Exploring an antibody interface with a MoaD/ThiS family protein

The target was a MoaD/ThiS family protein from Kribbella: MIAVRLPTVLRPFAGGAERVEVEGTTVAEAFAALESPLRRRLTDEQGGLRRHVNIYLRDDNIRDLDGLDTPLADGDELLVLPSVAGG

The starting antibody Fv, numbered sequentially along each chain: VH: QVQLQQSGAELVKPGASVKLSCTPSGFTLDDYIIQWVKQRPEQGLEWIGRIGSFSGKAKYDPKFQGKATITADTSSNTAYLQLSSLTSEDTAVYYCASKDNLWTSGPGFKYWGQGTTVTVSS VL: DIEMTQSPSSLGVSVGEKVTMSCKSSQNLSLGKNQKAFLAWYQQKPGQSPKLLIYWASTRASGVPDRFTGTGSGTDFTLTISSVKAEDLAVYYCQQLLELPRTFGAGTKLELK

In silico complex, binder last:
Amino acid sequence: MIAVRLPTVLRPFAGGAERVEVEGTTVAEAFAALESPLRRRLTDEQGGLRRHVNIYLRDDNIRDLDGLDTPLADGDELLVLPSVAGG
Amino acid sequence: QVQLQQSGAELVKPGASVKLSCTPSGFTLDDYIIQWVKQRPEQGLEWIGRIGSFSGKAKYDPKFQGKATITADTSSNTAYLQLSSLTSEDTAVYYCASKDNLWTSGPGFKYWGQGTTVTVSS
Amino acid sequence: DIEMTQSPSSLGVSVGEKVTMSCKSSQNLSLGKNQKAFLAWYQQKPGQSPKLLIYWASTRASGVPDRFTGTGSGTDFTLTISSVKAEDLAVYYCQQLLELPRTFGAGTKLELK
């Protein structure tokens, strides 16, 4: 199970939850397993990551790891933050 | 048409340093992680390290710590590999490489530069 | 570090033959319930840069002919060329993509008889 921790602005799309749990072996799979409407706020129709979203695994932005291909182990937590620049 | 363009061949003396460059065309460093790979003559591939443009922090195979320094300059869209205190063991072809776009799925090193030959001789 | 072991080190074949080569990892490259493993295969022809053939152990990269097939999971992986062509003369490397440092196998050299 992978935890996805949400910023306050996204919690309404997960029933107010601070965290949701999904299965996935990569960041891409974890995000694809999210329920709508939360999934639609984070990914586009092709499953790519929307550019307004910053994702951290531990202390690293996934842009410094393998992006959507970043491997995930059971118990990992993804921290979702909105981009300040919007873009 | 994505290409990784590497700097030209280097002939250097033992003990010197050399700085190799890798410049993408068709994309910006912002969306990619640049990897560096060493291949000695008639030998296999050794991963040296990589750099992402978000933090600018490089990660290295421990065997290359102290030997290799990887940097990137997003304003010139260029990544660099510096090799210090050169010995004959450093004579090799050095490749830069990258997986596909960080915003899509597609692991493995899809893009490879043409390689830069470094020859260390007295 | 994850060690990658390839065998054989070299292999002589005739055009049209089926060829298999092995790659074994010191650690399981598959995570979770998925069978996809963090493993890639590369082809390097003489005087050229490596070329990505296979990722996720079995997914062909764009433009790679159907005669190249990757199989395996966990720690045991195989690259198969169903009918070798003269242009397939190369060294083939596997690579793990699960953790840093990235590591390659020592290669399998395919030679035509």

All structures and outcomes here were computed predictions, and none was tested by experiment.

The first step, VH T104→Y in CDR-H3, made the modelled interaction stronger. Threonine had only grazed the target's L68 and D69, whereas tyrosine hydrogen-bonded to D44 and rested against G48. Its longer reach probably outweighed the contacts lost elsewhere, including a backbone hydrogen bond between VH L102 and target L68. This variant became the parent sequence.

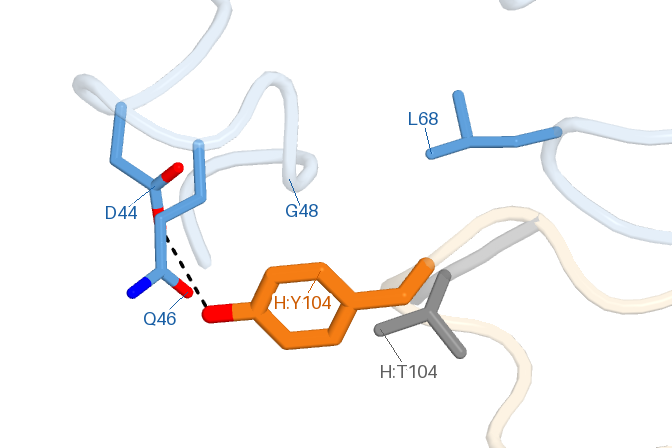
VH T104→Y with target D44, Q46, G48 and L68, showing the old side chain in gray, the new one in orange and target residues in blue. The close-ups each come from a single predicted structure, whose polar contacts are dashed; the text follows the consensus of the predictions, so the two can differ.

VH S53→R + VH S55→Q, in CDR-H2, brought a large predicted loss. Both new residues bonded to target D64 through their backbones, and glutamine reached D59 and D60. However, the serines' side-chain hydrogen bonds to the target's R63 backbone and to D64 disappeared, suggesting that short polar groups fitted this spot better. The pair was dropped.

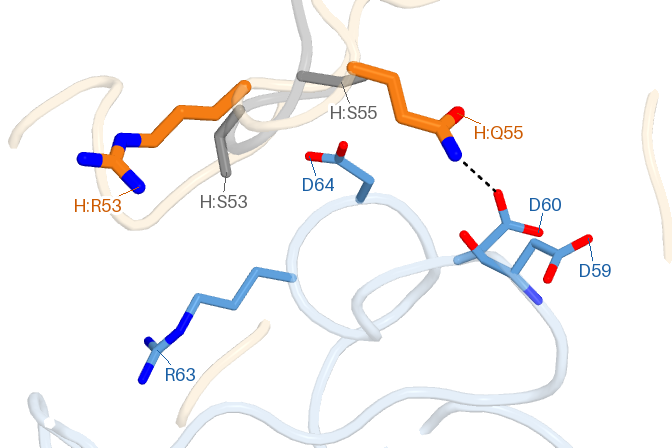
VH S53→R + VH S55→Q with target D59, D60, R63 and D64.

With VL K33→S, in CDR-L1, the modelled interaction got weaker. Lysine had lain against target E23 and formed a salt bridge with it. Serine, short and uncharged, found no lasting partner, and VL K36 and VL W56 also lost their packing against target T26. Lysine stayed.

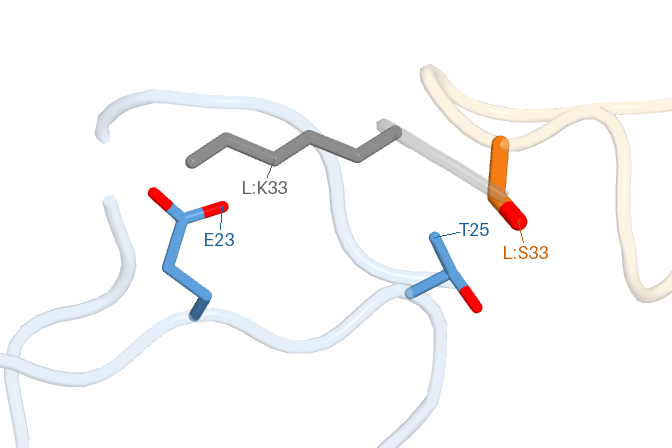
VL K33→S with target E23 and T25.

Next came VH K99→H in CDR-H3, a predicted loss. Lysine had touched the target's D66 and D69, forming a salt bridge with the latter, while histidine held neither steadily. Being shorter and mostly neutral, it probably matched this acidic patch poorly, and it was not kept.

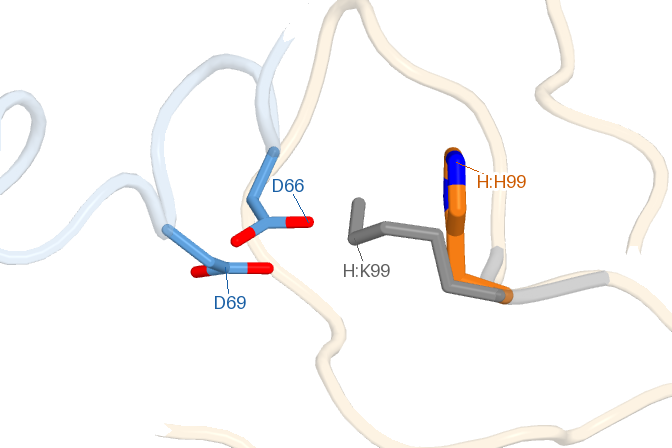
VH K99→H with target D66 and D69.

VH L102→I + VL L97→I, in CDR-H3 and CDR-L3, produced a predicted gain. VH I102 retained leucine's contact with target R63 and added G67, while VL I97 remained at the fringe, near D66. Hydrogen bonds also appeared between the backbones of VH S53 and target R63, and from VL N34 to target T25. Branching closer to the backbone may have improved the fit at VH 102, but neither substitution was tested alone. Both entered the parent sequence.

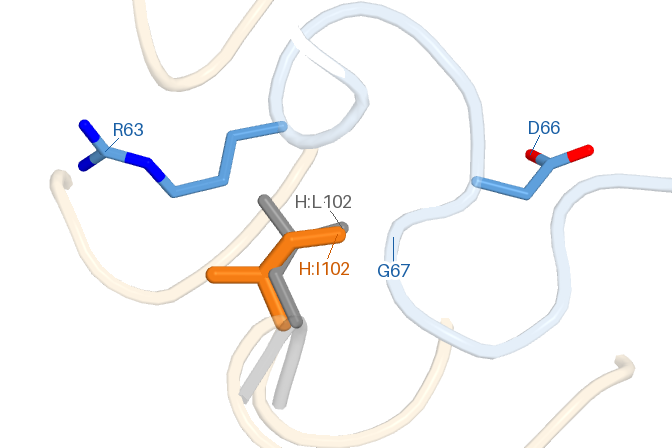
VH L102→I with target R63, D66 and G67.

VH P107→G, in CDR-H3, weakened the modelled interaction. Proline's packing against target D69 gave way to a backbone hydrogen bond, while VH I102 lost target G67 and VL W56 lost target T26. Exchanging a rigid ring for flexible glycine may have loosened the loop. Proline was retained.

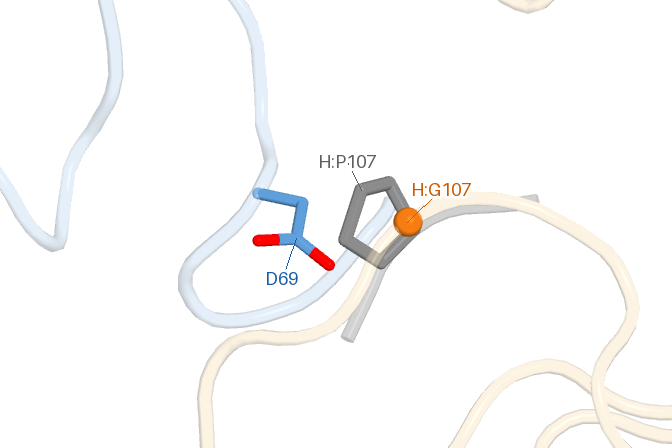
VH P107→G with target D69.

In the same loop, VH I102→G + VH G106→N led to a predicted loss. Without its side chain, VH 102 no longer pressed against target R63 and G67, whereas asparagine preserved the backbone hydrogen bond from VH 106 to target D69. The missing packing was a plausible cause, though the two effects could not be separated. Neither substitution was kept.

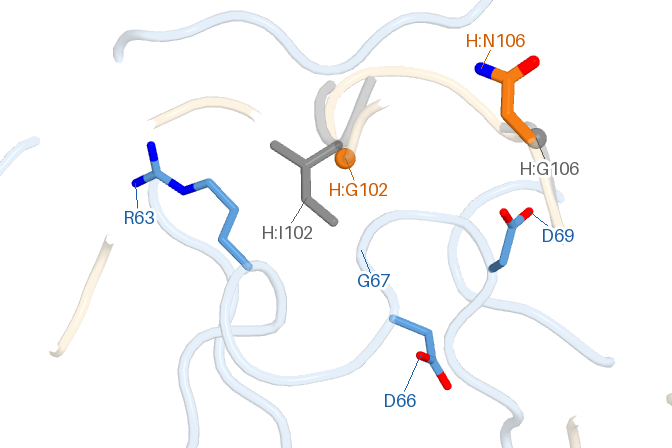
VH I102→G + VH G106→N with target R63, D66, G67 and D69.

VH F54→Y + VL I97→Y, in CDR-H2 and CDR-L3, left the predicted strength about the same. VH Y54 kept phenylalanine's contacts with target N61, R63 and D64 and added a hydrogen bond to target Y56. VL 97 still only brushed target D66, and VL N34 lost its bond to T25, perhaps offsetting the addition. The parent sequence stood.

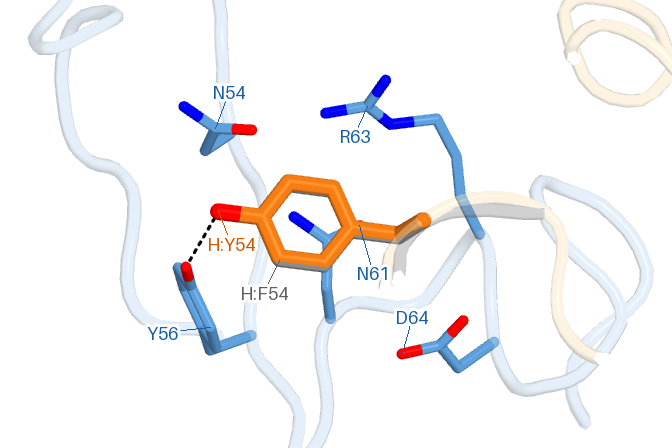
VH F54→Y with target N54, Y56, N61, R63 and D64.

The next step, VH F54→P, made little difference to the modelled interaction. Proline still sat against target N61, R63 and D64, although, lacking an amide hydrogen, it gave up the backbone bond to D64. VH S53 lost its backbone bonds too, while VH K59 gained a bond to target D64 and VH W103 reached target R50. An aromatic ring thus seemed dispensable here, but the parent sequence kept phenylalanine.

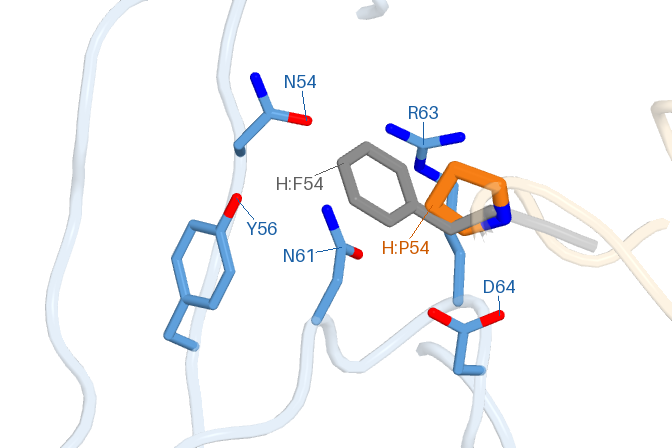
VH F54→P with target N54, Y56, N61, R63 and D64.

After VH W103→Y + VL G32→E, in CDR-H3 and CDR-L1, the modelled interaction was much weaker. Tryptophan had spread across target L49, R51 and R63, with a backbone hydrogen bond to L49. Tyrosine contacted only G48, and the glutamate's new contacts with target D74 did not rescue the pair. The broad indole ring probably covered the leucine and arginine side chains better, though the glutamate may also have contributed. Both substitutions were discarded.

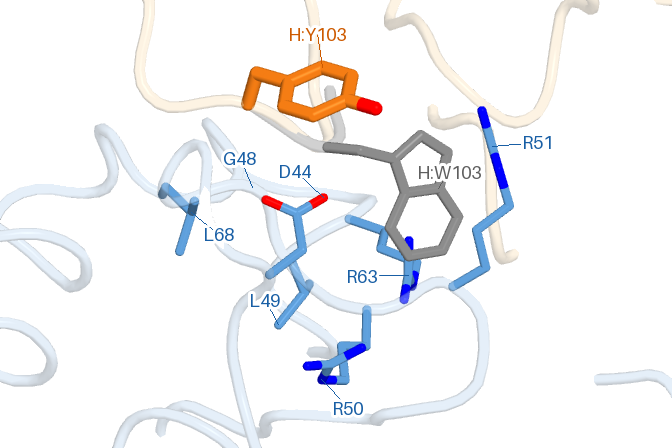
VH W103→Y with target D44, G48, L49, R50, R51, R63 and L68.

VH G106→Y + VH P107→R, in CDR-H3, gave a large predicted loss. Tyrosine kept the backbone bond to target D69 and leaned against it, but arginine hardly engaged that aspartate despite its opposite charge. VH K99 also lost its packing there. Added bulk, the missing proline or both may have distorted the loop, and the pair went no further.

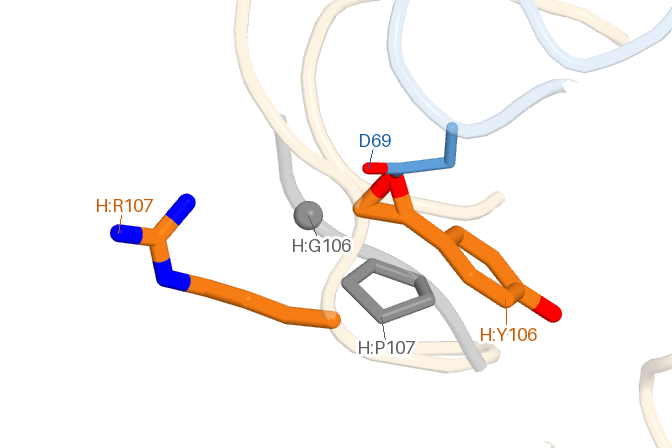
VH G106→Y + VH P107→R with target D69.

VH I33→T, in CDR-H1, made the modelled interaction weaker, so isoleucine stayed. Both residues only skimmed target R63 and L65. The backbone bond between VH S53 and target R63 vanished, but that had also happened without a net cost with VH F54→P, so the contacts did not explain this result.

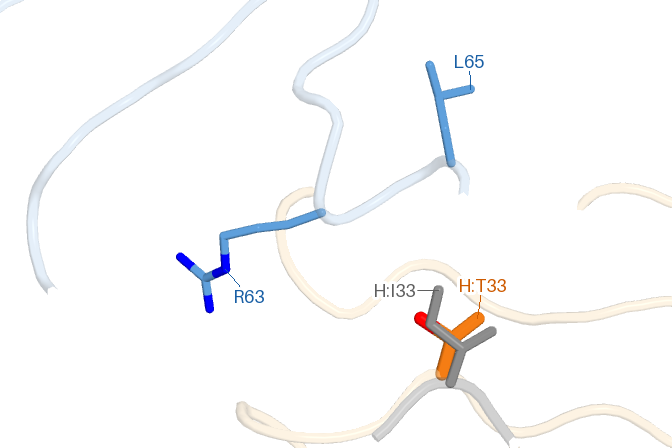
VH I33→T with target R63 and L65.

For VH Y104→F + VL F38→I, in CDR-H3 and CDR-L1, the predicted loss was large. VH F104 still met target G48 but had no hydroxyl to offer D44. VL F38 had covered target T25, T26 and P71, whereas the smaller isoleucine scarcely reached P71. Either change could have mattered, and neither was carried forward.

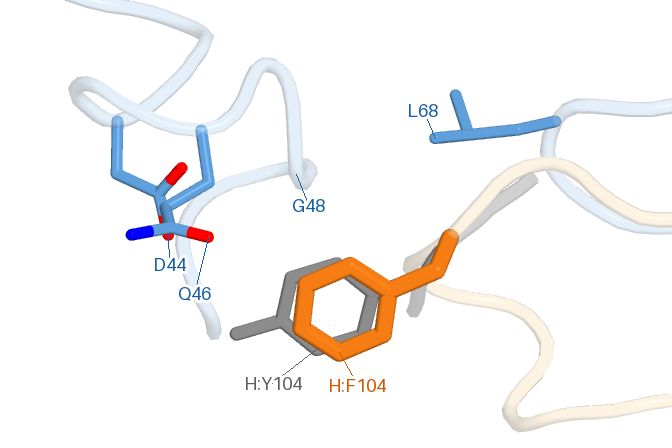
VH Y104→F with target D44, Q46, G48 and L68.

VH G52→L + VH P107→G, in CDR-H2 and CDR-H3, sharply weakened the modelled interaction and was set aside. The variant could not be placed reliably on the target, leaving its contacts unknown. VH P107→G had already been unfavorable alone, and leucine may have added crowding where VH G52 had lain near target R63 and D64.

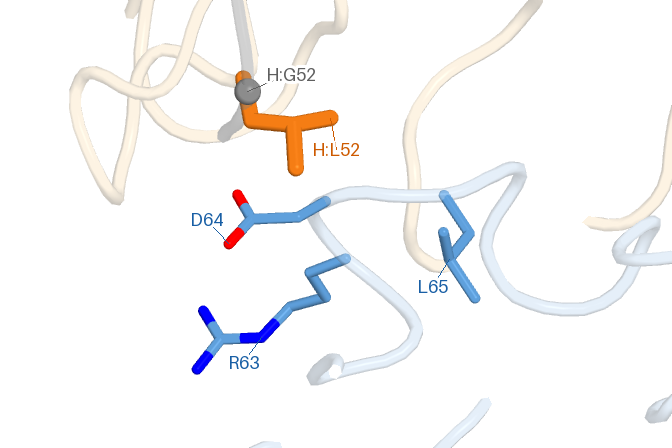
VH G52→L, laid onto the parent sequence's pose, with target R63, D64 and L65.

VH Y104→T + VH G106→L, both in CDR-H3, resulted in a large predicted loss. Returning to threonine removed the contacts with target D44 and G48, and VH I102 slipped away from target G67. Leucine kept the backbone bond to target D69. Undoing the first step probably explained part of the decline, while leucine's share remained unclear. The pair was rejected.

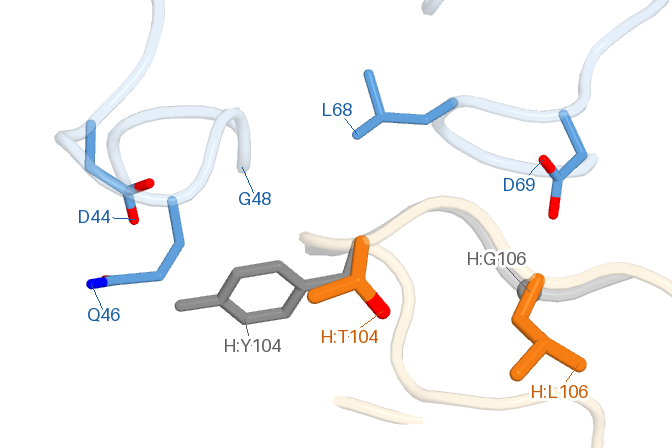
VH Y104→T + VH G106→L with target D44, Q46, G48, L68 and D69.

The best design carried VH L102→I + VH T104→Y + VL L97→I, with a confidently modelled interface and a large predicted gain over the start: VH: QVQLQQSGAELVKPGASVKLSCTPSGFTLDDYIIQWVKQRPEQGLEWIGRIGSFSGKAKYDPKFQGKATITADTSSNTAYLQLSSLTSEDTAVYYCASKDNIWYSGPGFKYWGQGTTVTVSS VL: DIEMTQSPSSLGVSVGEKVTMSCKSSQNLSLGKNQKAFLAWYQQKPGQSPKLLIYWASTRASGVPDRFTGTGSGTDFTLTISSVKAEDLAVYYCQQILELPRTFGAGTKLELK

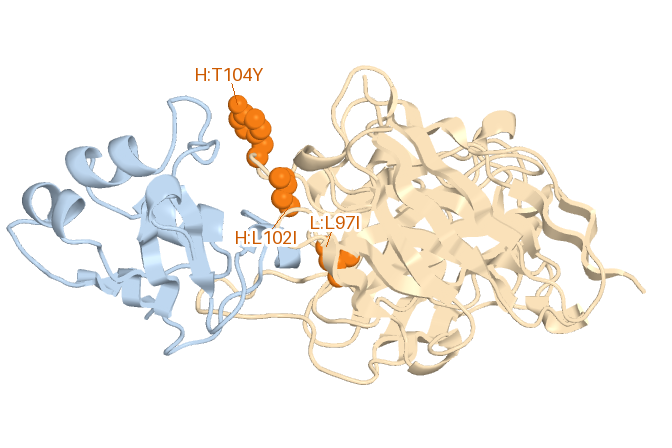
The whole final complex, with the target in pale blue, the binder in pale orange and side chains that differ from the start as orange spheres.

Against this target, the predictions favored an interface centered on CDR-H3. That meant a long, positive side chain at VH 99 for target D69, a broad aromatic at VH 103 for target L49, R51 and R63, and tyrosine at VH 104 to reach target D44 and G48. Isoleucine at VH 102 and proline at VH 107 supplied further packing. Around that loop, they favored small polar residues at VH 53 and 55 for target R63 and D64, lysine at VL 33 for target E23, and an aromatic at VL 38 over target T25, T26 and P71. The preferences at VH 53, 55, 102 and 103 and VL 38 were less certain, resting on paired substitutions. Salt bridges from VH D31 to target R51, and from VH R50 and VL R102 to target D66, were present but never probed, while VH 54 tolerated different rings.

The predictions argued against removing the salt-bridging lysines at VH 99 and VL 33, giving up the CDR-H3 proline or putting threonine at VH 33. More tentatively, they discouraged shrinking the aromatics at VH 103 and VL 38 or enlarging the glycines at VH 52 and 106.